# Reshaping a minibinder's interface with corrinoid adenosyltransferase

The starting design is a helical minibinder of 72 residues, and its target is corrinoid adenosyltransferase. Every structure and every effect on binding described here is computed, not measured in a laboratory.

Target sequence: MGNRLSKIYTRTGDGGTTGLGDGSRVGKDSVRVTSYGTVDEANSTIGLVLASDVPDDVRDLLTAVQHQLFDLGGELCIPGHAAITDDDVTRLEQQLDRFNADLPVLREFILPGGGEAAARCHIARTVVRRAERETVALSRVETVRPEAVRYLNRLSDLLFVLARVLARASGHGEVLWNHERRKG

Starting binder: GRIRRLLRRLRRALASEFGGDSREARRLLGELIRAYPSRRARRFFARLGYALAREMITPEEALEEVREFERQ

Backbone model:
Amino acid sequence: MGNRLSKIYTRTGDGGTTGLGDGSRVGKDSVRVTSYGTVDEANSTIGLVLASDVPDDVRDLLTAVQHQLFDLGGELCIPGHAAITDDDVTRLEQQLDRFNADLPVLREFILPGGGEAAARCHIARTVVRRAERETVALSRVETVRPEAVRYLNRLSDLLFVLARVLARASGHGEVLWNHERRKG
Amino acid sequence: GRIRRLLRRLRRALASEFGGDSREARRLLGELIRAYPSRRARRFFARLGYALAREMITPEEALEEVREFERQ
């Protein structure tokens, strides 16, 4: 017995289009869909960091970031909707400065590693950087509020700092790029 | 008024879109976002529209969220 209205899947999107959050369809809208789709992916990678053992203050911060990324997804999904505020960006900057204050100055580039939480955090950082590039691309063809781009940019900076914190907390330490290897 | 009519149409669309792509419901959410005076309501509808677009919520679940919102 089949009921097409209760199917597990639909075929509506099989033609390669998906709707905007307000129900409009834009045939040249792949840039917008890509932007908020990658924001969703970024949020998922932060969820993966949170699935690791992380310090409570990092957990609280990244949980708040997940809520803000959901709101940003809504902003990007619905043209004209504003959700991310300048205060949200400022709070990221304040948290970045707070965590960074206790980190030693880097004398070498670091490799993306230093334990499971740090490695996952570097994945999240790179996905956020991709989301930023795609949102900039969107901003070239449609109006995007500068707070949206600034938030993603600052979030990638925060995730770099948090990856350092997580590597040091894990007991693995930070993994340094060793330029002397090029000599051998 | 206009908001009440939009909400009624939204509930009807969500009830009829089981198994569909929720296109009409998302369109009505966009109209509600533009029509509602409160920032809290606009945030609620935007989150719902995004969740529907990403298939994080079913139309039936979204309908219950709308009914709960209206009870407040």

The binder initially sits on the target mainly through two helices. From helix 2, Arg26, Arg27 and Arg34 meet the target loop spanning Gly19 to Gly23, while Ile33 rests on target Ile78. From helix 3, Tyr50 lies across the target's helical surface, Arg43 and Arg47 form salt bridges with target Asp71, and Arg54 forms one with target Asp40.

Each mutant makes one swap in the parent, the best design so far, and is compared with it. Swapped residues always belong to the binder.

## Helix 2 and the tyrosine of helix 3

Gly30→Val adds a branched side chain to helix 2, where the glycine only grazes target Asp22. In the model, it appears to have no real effect on binding. The binder shifts and the valine brushes target Ile78, so one marginal contact probably just replaces another. The parent stays.

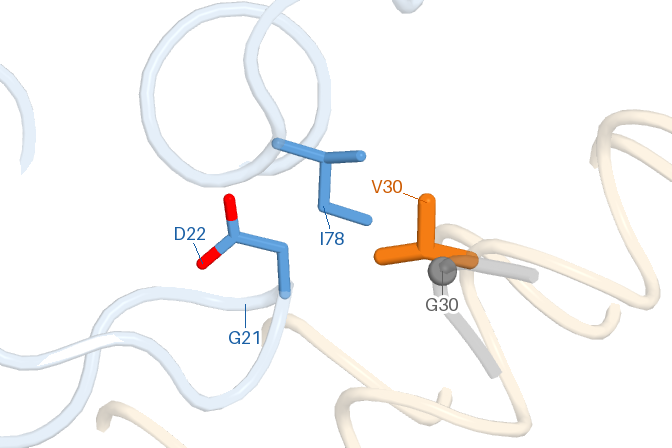
Gly30→Val near target Gly21, Asp22 and Ile78, with the old residue in gray, the new one in orange and the target's residues in blue. The close-ups each come from a single predicted structure, whose polar contacts are dashed; only those that persist from model to model count as bonds in the text.

Arg23→Met removes a positive charge from helix 2, at a residue in faint contact with target Gly23. Against the parent, the swap is predicted to make a poorer binder, and it is dropped. The mutant cannot be placed reliably on the target, and the arginine's slight contact does not explain the loss.

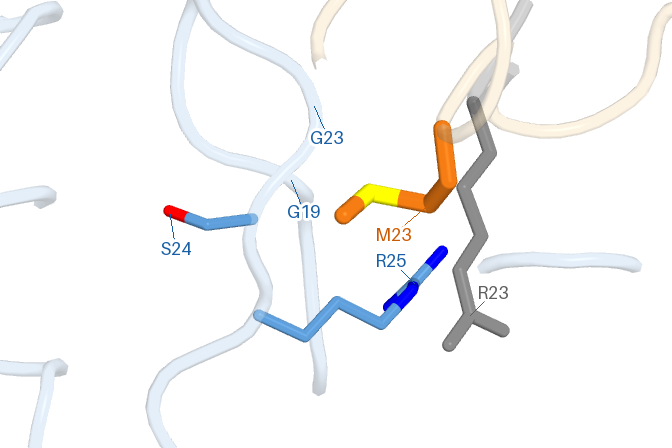
Arg23→Met laid onto the parent's pose, beside target Gly19, Gly23, Ser24 and Arg25.

Arg26→His changes a helix 2 residue that lies against target Gly19, Gly21 and Asp22, hydrogen-bonds to the backbone of target Leu20, and shares a backbone hydrogen bond with target Gly23. The mutant is expected to associate about as readily as the parent. In a shifted pose, the histidine touches target Cys77 and hydrogen-bonds to its backbone, which may offset the lost loop contacts. Arg26 is retained.

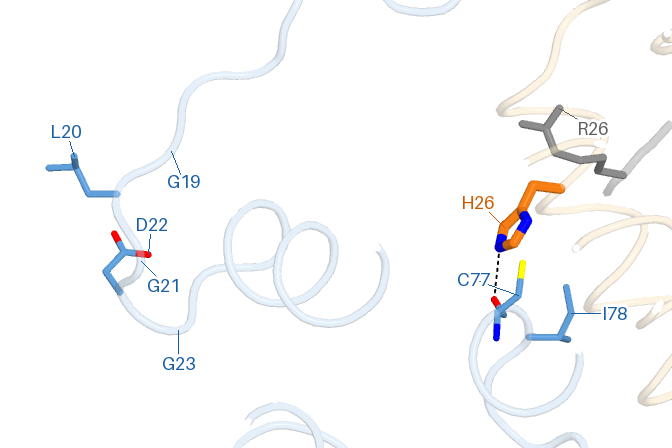
Arg26→His with the target's Gly19 to Gly23 loop, Cys77 and Ile78.

Tyr50→Glu replaces the helix 3 ring that spreads over target Tyr36, Phe70, Gly73, Gly74 and Cys77. As I read the prediction, this is a loss for binding, and Tyr50 stays. No dependable pose emerges. Glycines leave a helix surface open to a broad, flat ring, and a charged carboxylate is probably a poor substitute on this largely nonpolar patch.

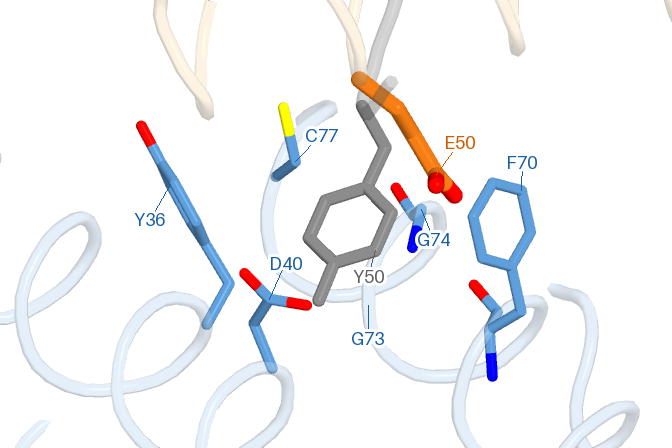
Tyr50→Glu among target Tyr36, Asp40, Phe70, Gly73, Gly74 and Cys77.

Arg27→His alters a helix 2 residue that touches target Gly23 and makes a backbone-to-backbone hydrogen bond with target Asp22. The computed effect is neutral, so the parent is unchanged. The binder moves, and the histidine finds no lasting partner, which suggests that this attachment to the loop contributes little.

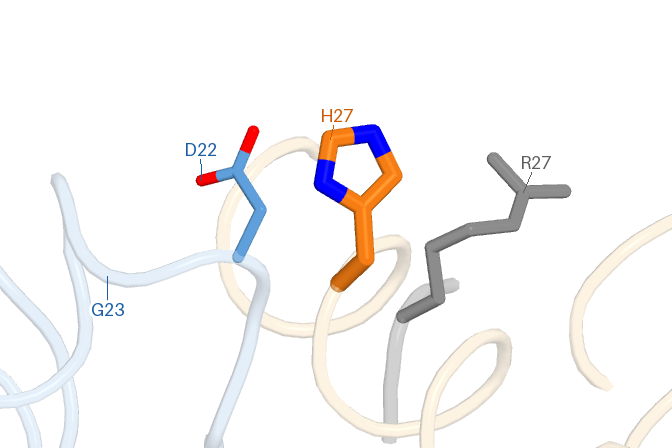
Arg27→His beside target Asp22 and Gly23.

## Helix 3 and neighboring helix 4

Arg43→Leu puts a nonpolar side chain in place of a helix 3 arginine that forms a salt bridge with target Asp71. In the model, it appears to improve binding greatly, and this mutant becomes the parent. Leu43 settles against target Ala83, and binder Arg39 gains a hydrogen bond to that alanine's backbone. A salt bridge must compete with water, and binder Arg47 already pairs with the same aspartate. Trading a possibly redundant charge for nonpolar contact and a new hydrogen bond may therefore explain the gain.

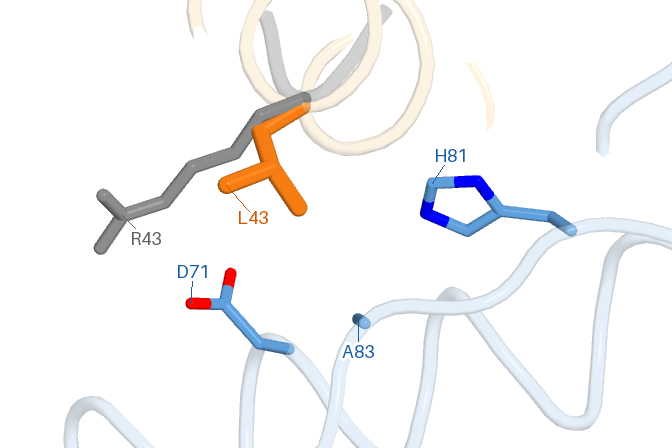
Arg43→Leu with target Asp71, His81 and Ala83.

Gly49→Thr adds a small side chain to helix 3, where the glycine just reaches target Gly21. Compared with the new parent, the mutant is predicted to be an essentially unchanged binder, and it is set aside. The pose adjusts so that the threonine meets target Ile78, while binder Tyr50 loses target Cys77. The two changes plausibly cancel.

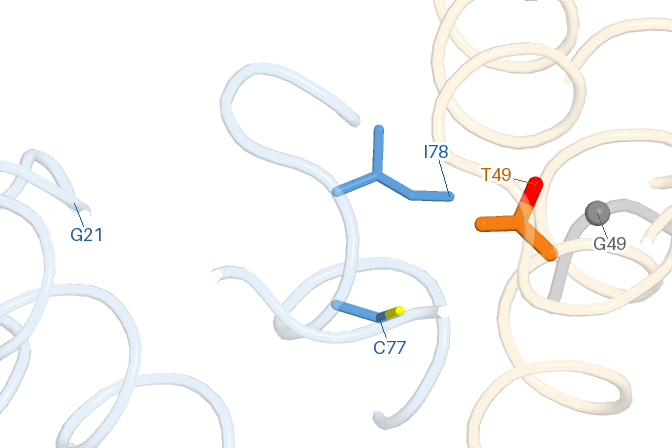
Gly49→Thr near target Gly21, Cys77 and Ile78.

Glu61→Ile replaces a helix 4 glutamate that has no persistent contact with the target. The mutant is expected to associate as readily as the parent, which stays. The isoleucine finds no partner either, and added nonpolar surface presumably offers little when nothing lies against it.

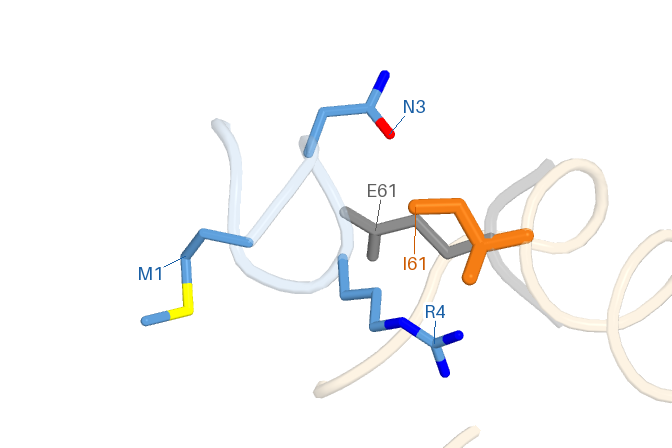
Glu61→Ile with target Met1, Asn3 and Arg4.

Arg47→Gln shortens and neutralizes a helix 3 side chain that leans on target Phe70 and forms a salt bridge with target Asp71. I read the computed result as a large loss for binding, and Arg47 is kept. The mutant has no trustworthy placement. Arginine probably does two jobs here, laying its long side chain against the ring while presenting a charge to the aspartate. With Leu43 in place, this swap also removes the remaining salt bridge to target Asp71.

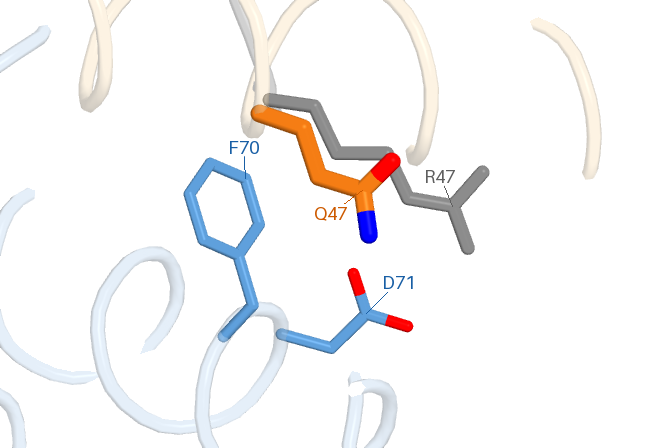
Arg47→Gln laid onto the parent's pose, beside target Phe70 and Asp71.

## The edges of the contact surface

Asp21→Tyr places a bulky ring in a binder loop, where the aspartate rests against target Thr12. The predicted effect on binding is unfavorable, and the swap is discarded. The tyrosine keeps no regular contact with the target. It may be too large for the spot, or the loop may depend on aspartate for its shape.

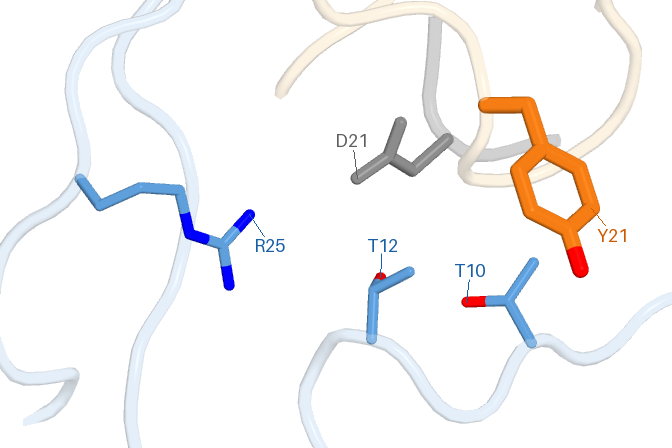
Asp21→Tyr near target Thr10, Thr12 and Arg25.

Arg54→Met changes a helix 3 residue that lies against target Tyr36 and Asp40 and forms a salt bridge with the latter. Modelled binding appears unaffected, so the parent stands. Methionine touches both residues without the salt bridge, suggesting that a long, flexible side chain is enough here.

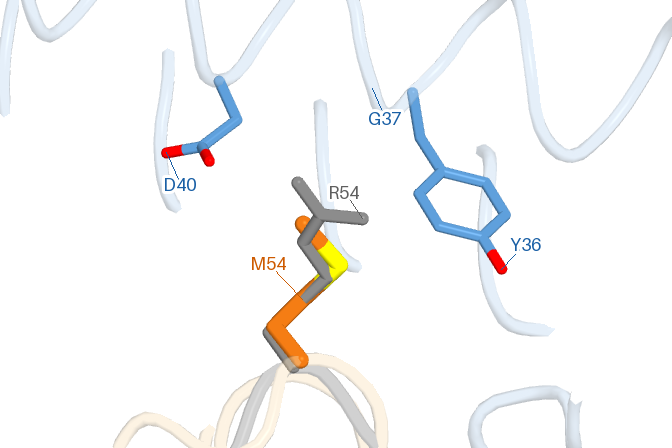
Arg54→Met with target Tyr36, Gly37 and Asp40.

Ile33→Val trims one carbon from the helix 2 side chain resting on target Ile78. Against the parent, it is predicted to make a better binder, and Val33 is carried forward with Leu43. The pose shifts: the valine touches both Ile78 and His81 of the target, and binder Ala53 now meets target Tyr36. The smaller side chain, still branched and nonpolar, may let the helices seat more snugly.

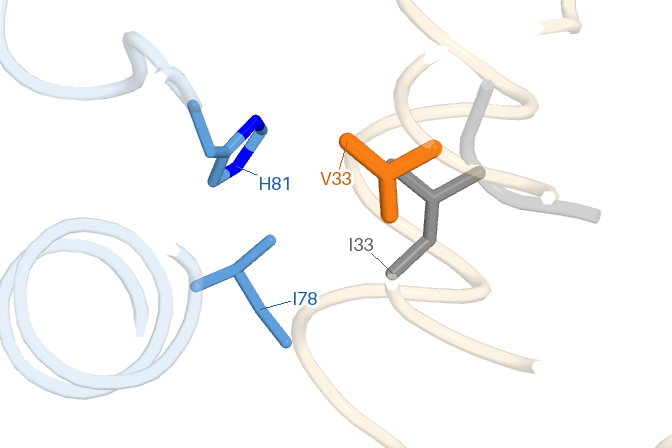
Ile33→Val beside target Ile78 and His81.

## From the end of helix 3 into helix 4

Ala51→Gly removes a helix 3 methyl group that lightly touches target Phe70. The mutant is expected to associate less readily than the parent, so Ala51 remains. Glycine makes no stable contact with the target. Because the lost contact is so slight, glycine's tendency to loosen helices may be part of the cause.

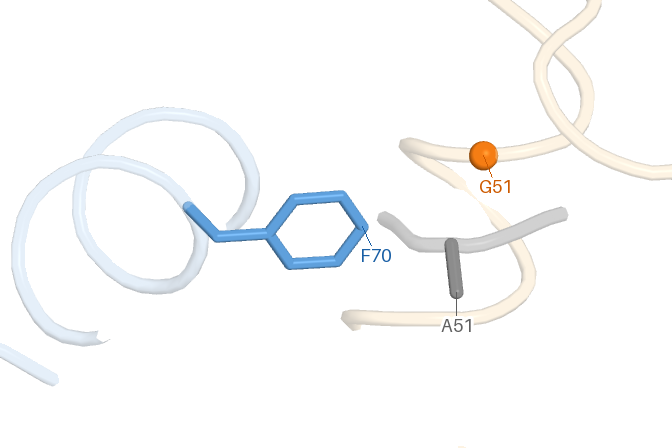
Ala51→Gly next to target Phe70.

Met56→His alters the loop after helix 3, where the methionine lies against target Asp40 and Phe70. To my eye, the prediction is a non-event for binding, and Met56 stays. Histidine keeps the contact with target Phe70 and hydrogen-bonds to target Asp40, while binder Ala46 comes against target Gly74. The new bond may only repay the cost of taking polar groups out of water.

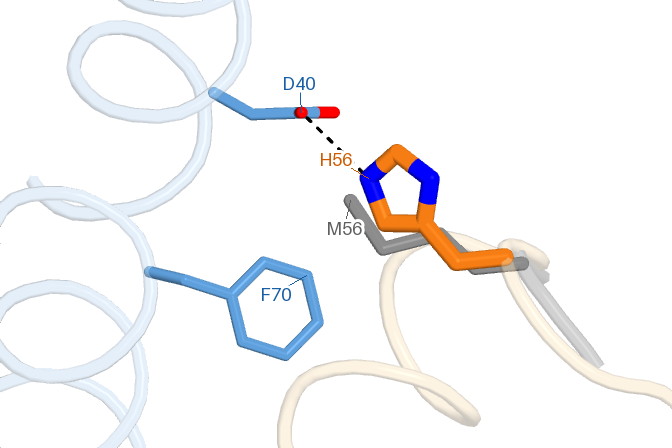
Met56→His with target Asp40 and Phe70.

Arg54→Met is now made in the parent carrying Val33, where the arginine still touches target Tyr36 and pairs with target Asp40. The computed effect is again neutral, and the swap is not adopted. Methionine contacts target Tyr36, Gly37 and Asp40. Binder Ala46 also reaches target Gly74, and binder Tyr50 hydrogen-bonds to the backbone of target Asp40. The charge seems dispensable in both parents, and the added contacts bring no clear predicted advantage.

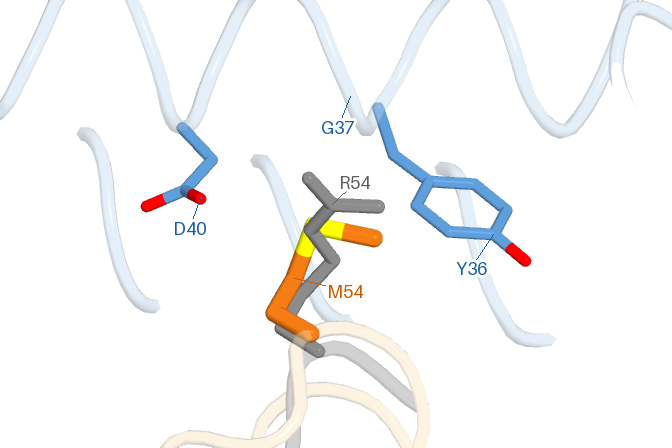
Arg54→Met beside target Tyr36, Gly37 and Asp40.

Ala53→Lys puts a long, charged side chain where a helix 3 methyl group meets target Tyr36. In the model, it appears to impair binding, and the parent is kept. The binder shifts and the lysine lands on target Cys77, while binder Val33 loses target Ile78 and binder Arg54 loses target Tyr36. Lysine probably cannot fit the alanine's space and displaces the surrounding interface.

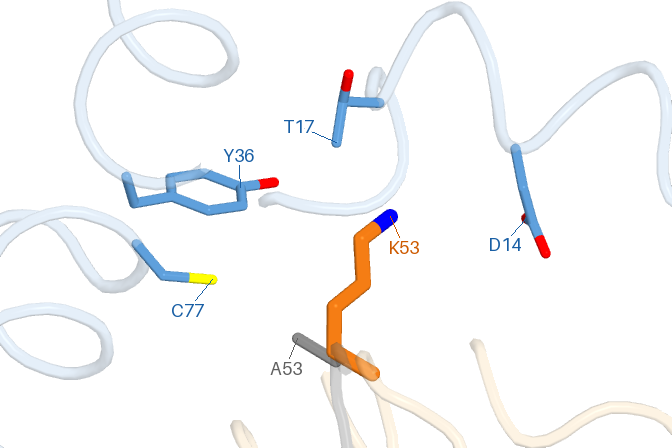
Ala53→Lys with target Asp14, Thr17, Tyr36 and Cys77.

Glu64→Ala removes a charge from helix 4, at a position with no sustained target contact. The mutant is expected to associate about as readily as the parent and is not carried forward. Alanine also stays clear of the target, consistent with a position outside the interface.

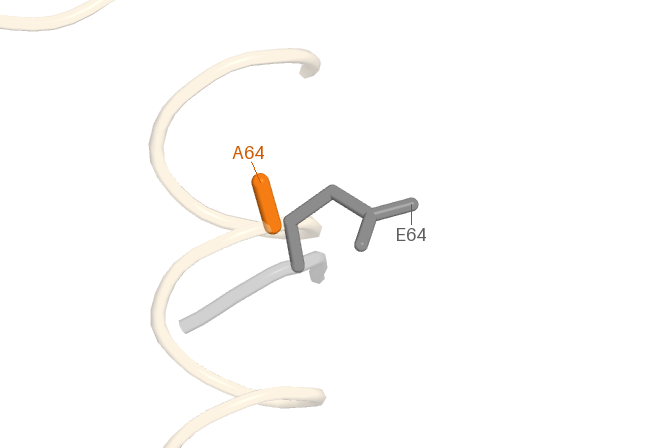
Glu64→Ala, with no target residue near enough to be drawn.

## The interface as a whole

The best design overall is Ile33→Val/Arg43→Leu. It is predicted to bind far better than the starting design, with moderate confidence in the modelled interface.

Final binder: GRIRRLLRRLRRALASEFGGDSREARRLLGELVRAYPSRRARLFFARLGYALAREMITPEEALEEVREFERQ

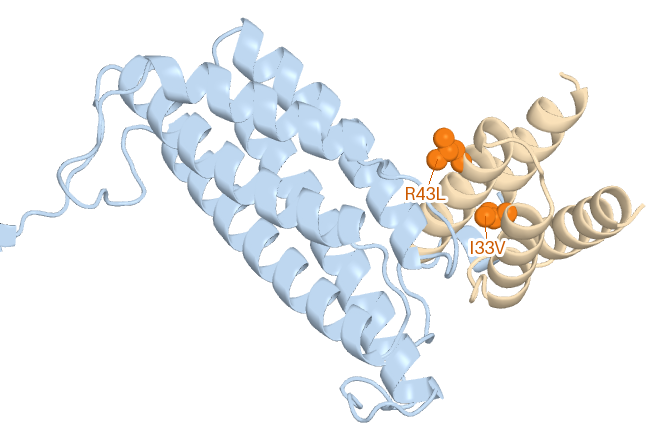
The whole final complex, with the target in pale blue, the binder in pale orange and the Ile33→Val/Arg43→Leu side chains as orange spheres.

The predictions favor an interface carried by binder helix 3. At its center, they call for the aromatic Tyr50 across target Tyr36, Phe70, Gly73, Gly74 and Cys77, and the long, positive Arg47 beside target Phe70 and Asp71. Along the adjoining target loop, they favor modest nonpolar side chains: binder Val33 against Ile78 and His81, and binder Leu43 against Ala83, supported by a hydrogen bond from binder Arg39.

Near target Asp40 there is more freedom, since binder position 54 accepts arginine or methionine and position 56 accepts methionine or histidine. The helix 4 swaps make little predicted difference, and helix 2's initial contacts with the target's Gly19 to Gly23 loop are absent from the final model. Even so, the predictions prefer arginine to methionine at binder position 23, for reasons the contacts do not reveal.

Elsewhere on the binder, they favor keeping the small Ala51, Ala53 and Asp21. The changes to avoid are an acid at position 50, a shorter neutral side chain at 47, glycine at 51, a long charged side chain at 53 and a bulky ring at 21.